A binder for this site on a bacterial DUF4864 domain-containing protein faces a mixed chemical problem. Hydrophobic side chains from the target's strands and helices lie close to arginines and a lysine, so one small protein must cover nonpolar surface while accommodating positive charge. Every structure and outcome described here is a computer prediction, and none has been measured.

Target sequence: MTCTPLPTTTASTGVKCRSAVALFVALGFTAAPVAMPTDAHAAREAHIEAEQKAASVAHHDLVAIQQVIREQMAAFSADDAQAAFKYATPMVQKRFGNADKFFAMVKTGYAPLYRARMVSFHLAKPDRGNEDAIIQSVIIQGPTGLLVNALYRMVRMDGGEWRIAGCVLRQSEEMAL

Starting binder: MTFAEAVQRKADELLSGNQREKIRELGRQFPNVDSRELDELVRIADIASRDEDEAISALFDLMADLGPA

Predicted starting complex, target first:
């Protein structure tokens, strides 16, 4: 049995709108009645500002990081193991030995990254305050439609380019649309 | 499947804070793994309920030290 949705509160007193006492039709009832929309809007704006402030000095770094992740995932979709492998750090590359072993591991251990349907970038934070090591959260919809939250550890190389030092997949609480 | 691969697949459970049995399962699946690595997993799991960011950082550090597949 599904629960019946509650009627909207605006169906309550201010519906027909007028009321000198209030309201507001006010009509009034613009967003106000749902002060909740106003509250939610303010909370969203505060959250957006915090993210922007946290990333303002690092804006070009976020762009570069996100580009690297998109390009590696495009290489996975193209079955281009060598292209995908070069976005990994030298340490990761040495650990796997060659691109084919790396790509085989991706297909078995990180399946949602292979031919993902959607990629959405979320919060990025310095790893323990290190500006040269950023953990980027990414919501990925895999080829089956399953959503996962991928955490990428991104490291800035001596030449200034960013590379992928690791990836951890977690269950996503978000629903696909 | 290697120990590093198994840790990756259980990452969400390790970070959720209800993970001691999962670590015991890993120890049984990989009886030759250095007990210090299992101890580190326990430490990461204990941190996760208090400081998820530090647990995530520690998990990345552990996985960087583990061998490849």
């Amino acid at each position: 049995m599904t629960c019946t949705p509650l009627p909207t509160t605006t169906a309550s007193t201010g519906v027909k709108c007028r009321s000198a006492v209030a309201l507001f039709v006010a009509l009034g009832f613009t967003a106000a009645p749902v002060a909740m929309p106003t509250d939610a809007h303010a909370a969203r704006e505060a959250h957006i500002e915090a993210e922007q402030k946290a990333a303002s000095v690092a804006h070009h770094d976020l762009v570069a990081i996100q580009q690297v992740i998109r390009e590696q995932m495009a290489a996975f979709s193209a079955d281009d193991a060598q292209a995908a492998f070069k976005y990994a750090t030298p340490m990761v590359q040495k650990r796997f030995g060659n691109a084919d072993k790396f790509f085989a591991m991706v297909k078995t251990g990180y399946a949602p990254l292979y031919r993902a349907r959607m990629v959405s970038f979320h919060l990025a934070k310095p790893d323990r305050g290190n500006e040269d090591a950023i953990i980027q959260s990414v919501i990925i919809q895999g080829p089956t439609g399953l959503l996962v939250n991928a955490l990428y550890r991104m490291v800035r190389m001596d030449g200034g380019e960013w590379r992928i030092a690791g990836c951890v997949l977690r269950q996503s609480e978000e629903m696909a649309l | 499947m290697t120990f590093a691969e198994a840790v990756q697949r259980k990452a969400d459970e390790l970070l959720s804070g209800n993970q001691r049995e999962k670590i015991r399962e890993l120890g049984r699946q990989f009886p030759n793994v250095d007990s210090r690595e299992l101890d580190e997993l326990v430490r990461i799991a204990d941190i996760a309920s208090r400081d998820e960011d530090e647990a995530i950082s520690a998990l990345f550090d552990l996985m960087a030290d583990l061998g490849p597949a």

The binder, 69 residues long, meets the target mainly through its first and fourth helices and its C-terminal loop. All residues cited with numbers above 69 belong to the target. Each mutant is built on, and compared with, the best design so far, termed the incumbent.

The first mutant combines A11S, A64E and P68E. Binder A11 grazes target V168 and L169, A64 grazes M91, and P68 rests against R95. Together the replacements have a neutral influence on predicted binding, and the starting design stays. S11 remains marginal, E64 forms a salt bridge with R153, and E68 finds no lasting partner, so a gain and a loss may cancel.

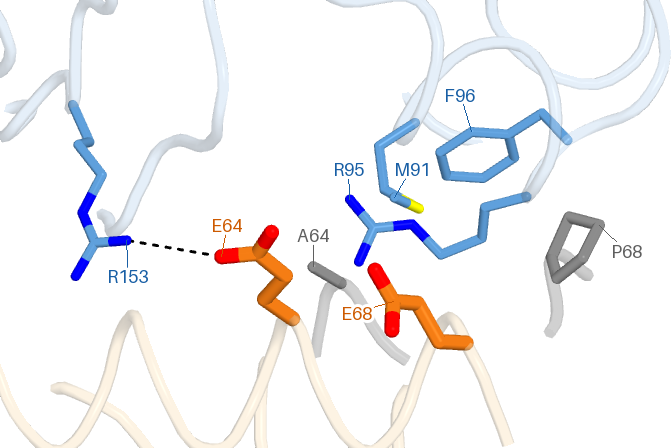
A64E and P68E near target M91, R95, F96 and R153, with old side chains in gray, new ones in orange and target residues in blue. The close-ups each come from a single predicted structure, whose polar contacts are dashed; the discussion ignores those that don't recur across predictions.

L15A, L59I and F60A alter a leucine lying against target R170, another against V168, and a phenylalanine spread across I135, L151, R153 and G166 to V168. When they are modeled, the complex is severely destabilized and has no reliable arrangement. Removing the broadly packed ring is a plausible cause, although the leucine replacements may contribute.

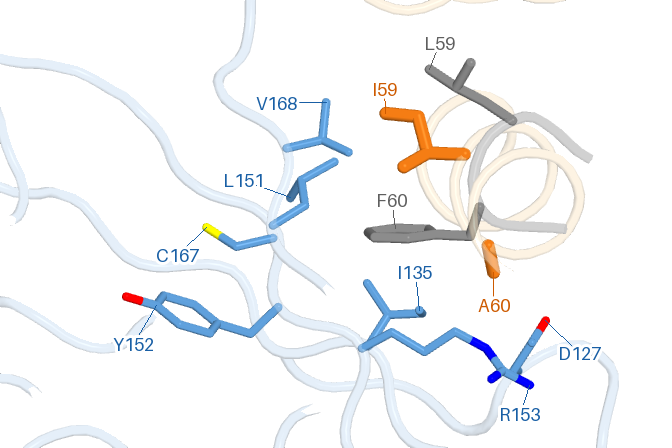
F60A and L59I beside target I135, L151, R153 and V168.

Among the residues changed by K10M, E54L and A69L, only E54 has a steady partner, a salt bridge to target R128. This mutant is expected to bind more avidly and becomes the incumbent. L69 reaches M105 and Y110, L54 lies against R128, and M10 stays out of contact. Binder D51 now pairs with R128 as D61 lets go, and S57 gains hydrogen bonds to R153 and the G129 backbone. New hydrophobic burial at the terminus may help, but no replacement is isolated.

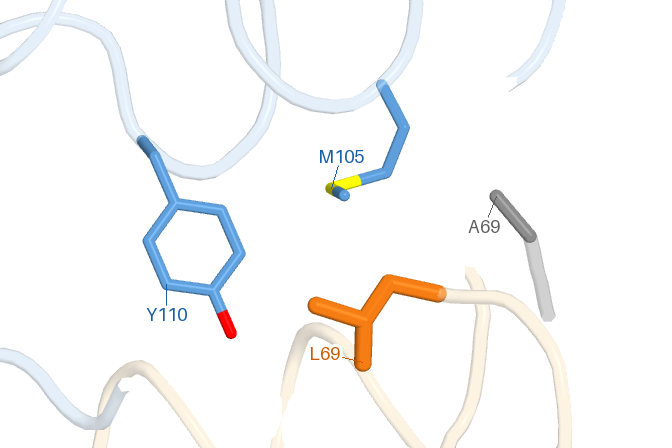
A69L with target M105 and Y110, the old binder superimposed on the new pose.

F60Y, M63V and L69F change the ring on the target's strands, a methionine skimming Y110 and V168, and the leucine against M105 and Y110. The variant performs far worse than the incumbent in the prediction, and cannot be placed with confidence. An added hydroxyl at 60 or a larger side chain at 69 could crowd the interface, though the shortened residue 63 cannot be excluded.

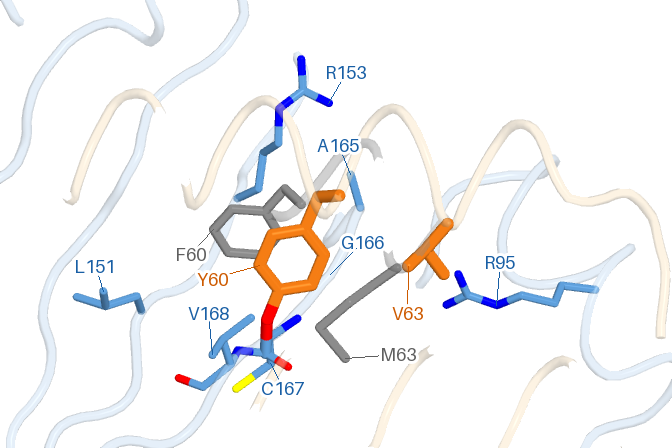
F60Y and M63V near target L151, R153, G166 and V168.

P68F replaces a loop proline that now leans on target F96. The replacement enhances predicted affinity and is carried forward. F68 covers M105, G109 and Y110, and its backbone hydrogen-bonds to R95. Binder L69 also gains V92, while Q8 settles against V168 and L169. The larger ring probably buries more nonpolar surface, and removing proline may free the backbone to fit.

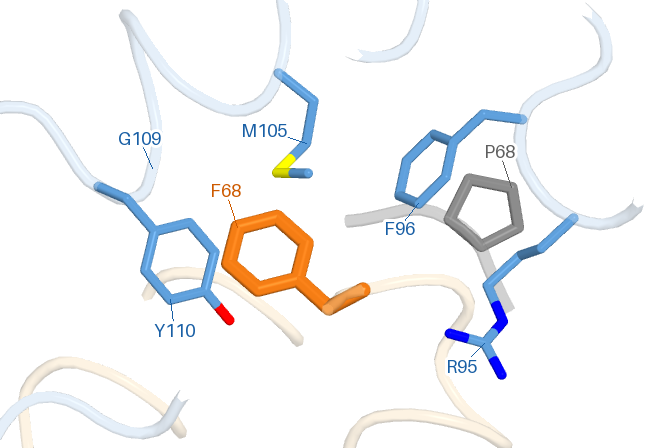
P68F among target R95, F96, M105, G109 and Y110.

D53Y removes the fourth helix's salt bridge to target K125. The binder bearing it is predicted to fall far short of the incumbent. Y53 contacts L123, K125 and I135 and hydrogen-bonds to the L123 backbone, but the binder shifts and Q8 loses V168 and L169. The new packing apparently cannot repay the lost charge pair and the displacement.

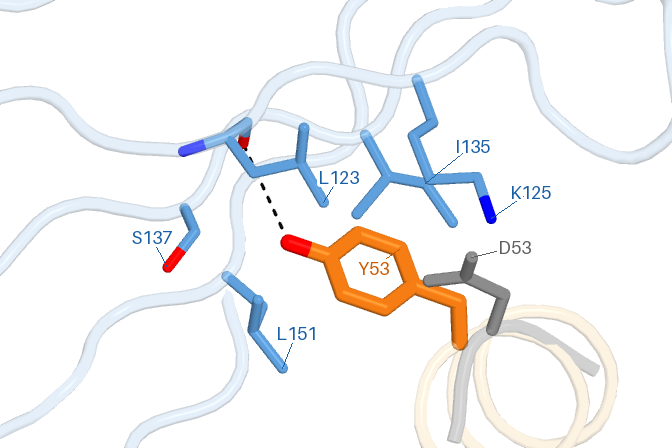
D53Y with target L123, K125 and I135, the old binder overlaid on the new pose.

L54F, L59M and F68L affect a leucine now only brushing target R128, the leucine on V168, and the ring on M105, G109 and Y110. In the model, the combination strongly disfavors binding. M59 keeps V168, but F54 has no steady partner and L68 makes only glancing contacts. The binder moves, and L69 leaves V92 and M105. A loosened terminal loop may be partly responsible.

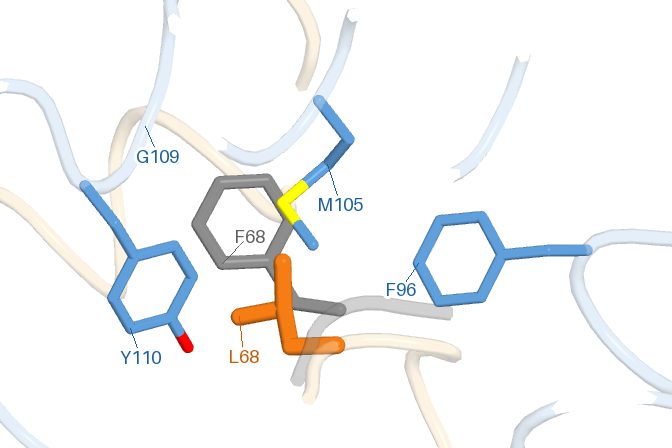
F68L near target F96, M105, G109 and Y110.

L54F is next made alone, at the same light contact with target R128. The modeled complex is greatly destabilized, so this replacement could by itself account for the preceding result. F54 packs against R128, while binder F68 loses its backbone hydrogen bond to R95. These contacts do not readily explain so large a loss.

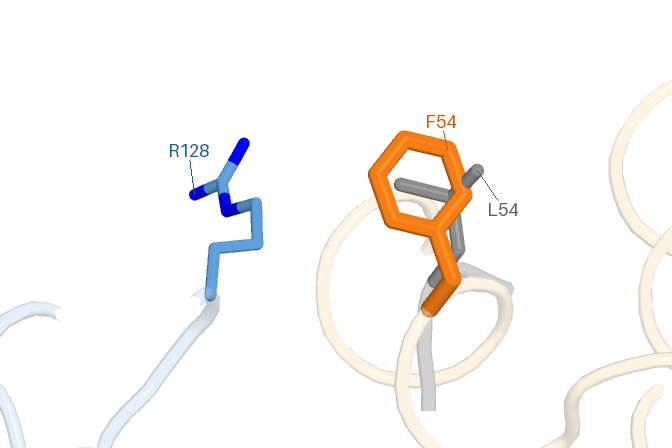
L54F beside target R128.

E52N, I56L and F60A change a salt bridge to target R170, a contact with L151, and the ring across the strands. The mutant should, by prediction, bind far less avidly than the incumbent, and no dependable complex emerges. F60A is common to this and an earlier collapse, which suggests a need for the ring, though losing the charge at 52 may add to the damage.

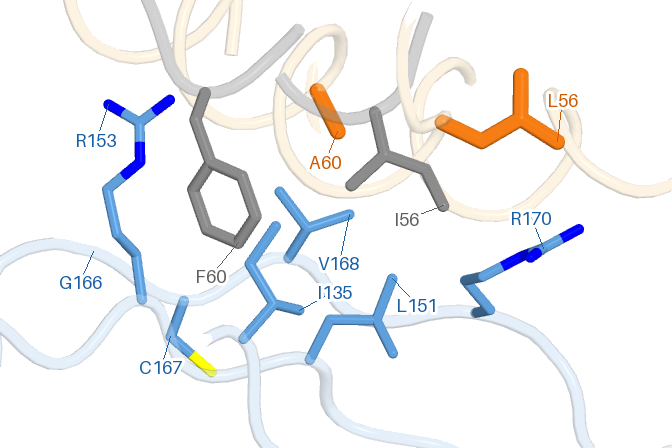
F60A and I56L near target I135, L151, V168 and R170, the mutant superimposed on the earlier design's pose.

Q8H, N18G and E37Y replace a glutamine that touches target V168 and L169 and hydrogen-bonds to the L169 backbone, along with two residues lacking steady target contacts. The variant performs better in the model and becomes the incumbent. H8 preserves the glutamine's interactions and adds Y110, although L59 leaves V168. An imidazole can both pack and hydrogen-bond, which may suit this strand, but G18 and Y37, still out of contact, could act indirectly.

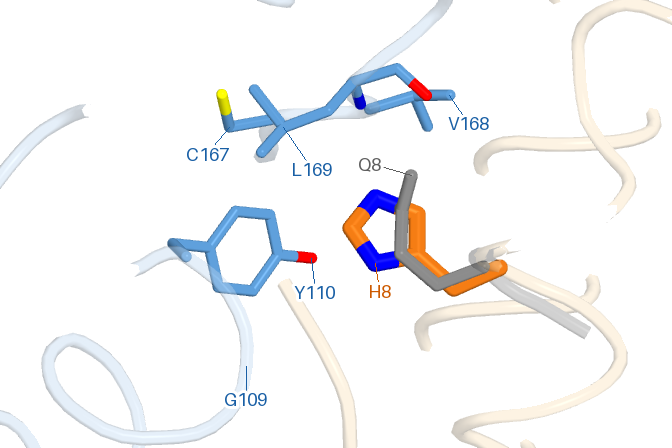
Q8H with target Y110, V168 and L169.

L69K changes the terminal leucine, by now nestled among target F102, M105, Y110, G166 and C167. It sharply reduces computed affinity. K69 holds no steady contact, and despite some new contacts elsewhere, the hydrogen bonds from H8 to L169 and from F68 to R95 disappear. Burying an ammonium group is costly, which probably keeps lysine out of this nonpolar pocket.

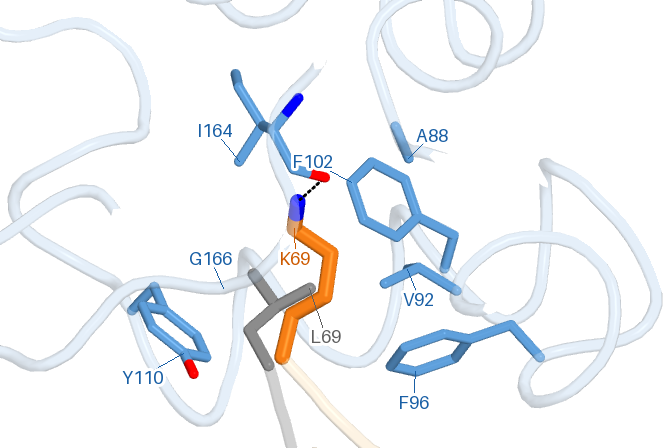
L69K near target V92, F96, F102, Y110 and G166.

S57K, F60Q and F68W replace a serine hydrogen-bonded to target D127 and R153, the ring on the strands, and the ring against Y110. This binder is predicted to underperform the incumbent by a wide margin, with no credible docked structure. Lysine would bring positive charge near R128 and R153, glutamine would put an amide on hydrophobic surface, and tryptophan adds bulk. Their effects cannot be separated.

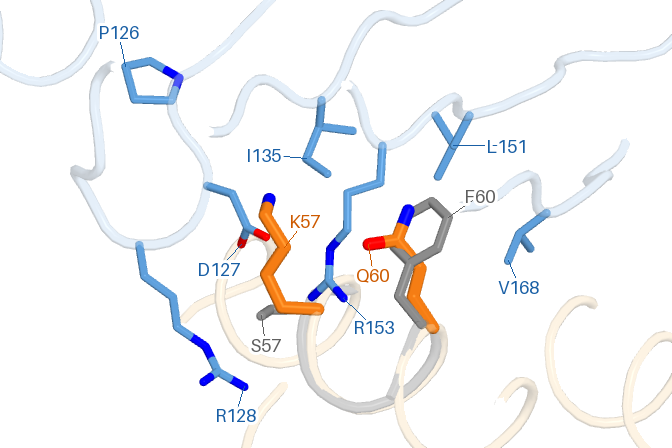
F60Q and S57K near target D127, R128, L151 and R153, the mutant overlaid on the earlier design's pose.

L15F, E52D and F60H alter two partners of target R170, one packing and one ionic, and again the ring on the strands. The set disfavors predicted binding. F15 and D52 both retain R170. H60 hydrogen-bonds to the L151 backbone but gives up I135, Y152 and C167, and H8 loses its bond to L169 while gaining one to G109. A smaller, more polar ring may preserve the docking yet cover the strands less well.

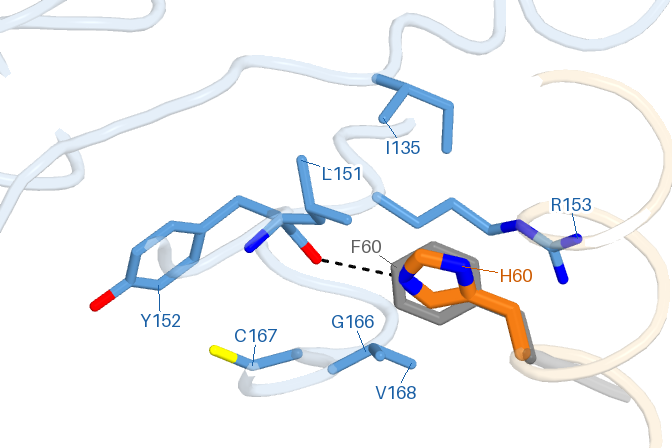
F60H against target I135, L151, R153 and V168.

D53Q, G67V and L69S replace the partner of target K125, a glycine grazing R95 and F96, and the pocket leucine. When these are modeled, the complex is destabilized. Neither Q53 nor S69 keeps a steady contact, and V67 only skims R95. The binder shifts, with H8 leaving V168 and L169 for M105. Losing both a charge pair and a hydrophobic anchor is a likely explanation.

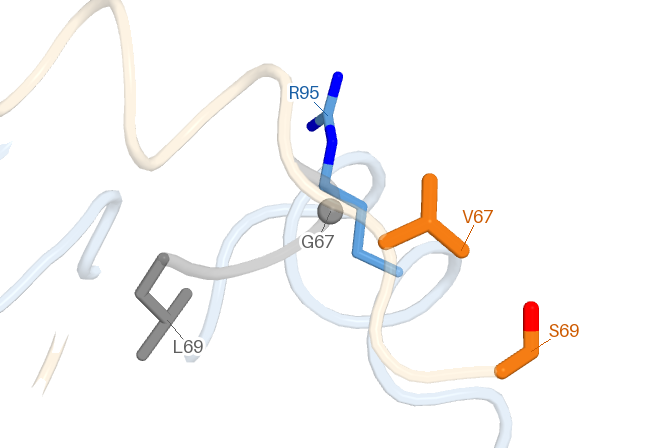
L69S and G67V with target R95, the old binder superimposed on the new pose.

L69I exchanges the leucine among target F102, M105, Y110, G166 and C167 for its isomer. The mutant is expected to bind about as well as the incumbent, which is retained. I69 occupies much the same pocket, trading C167 for F96 and adding a backbone hydrogen bond to Y110. Size and hydrophobicity appear to matter more here than branching.

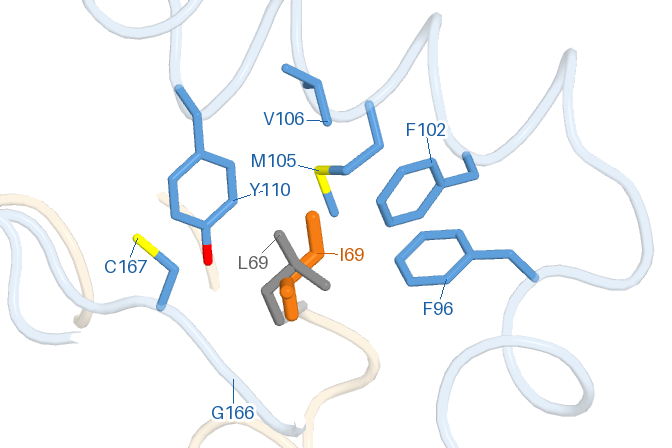
L69I among target F96, F102, M105, Y110 and G166.

The best design overall therefore carries Q8H, K10M, N18G, E37Y, E54L, P68F and A69L. Its interface is modeled with confidence, and its predicted binding is far better than that of the starting design.

Final binder: MTFAEAVHRMADELLSGGQREKIRELGRQFPNVDSRYLDELVRIADIASRDEDLAISALFDLMADLGFL

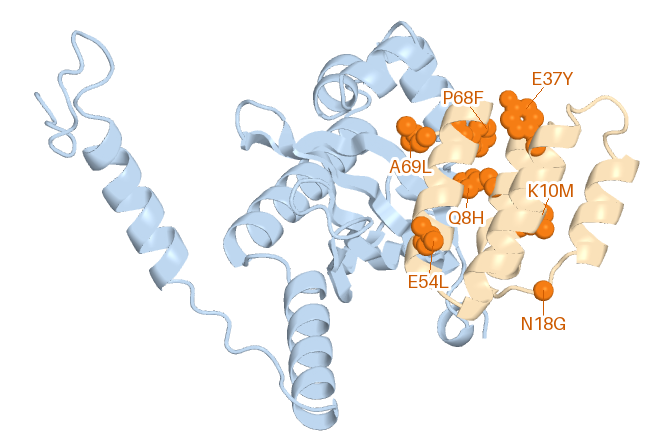
The complete final complex, with the target in pale blue, the binder in pale orange and side chains that differ from the start as orange spheres.

The predictions favor hydrophobic anchors flanked by polar partners for the target's charges. Binder position 60 is best served by phenylalanine across target I135, L151 and G166 to V168: every mutant altering it fares worse, although each carries other replacements too. The terminal loop does best with phenylalanine at 68, against Y110, and leucine or isoleucine at 69, in the pocket by F102 and M105. Histidine at 8 appears to suit V168 and the L169 backbone.

Around these anchors, the favored design keeps acidic side chains at 12 and 52 for target R170, at 53 for K125, and at 61 for R128 and R153, with a small hydrogen-bonding serine at 57. The predictions argue against lysine at 69, tyrosine at 53 and phenylalanine at 54, and less directly against small or polar residues at 60 and 69. Added local contacts offer no assurance of better predicted binding, particularly when the rest of the interface is displaced.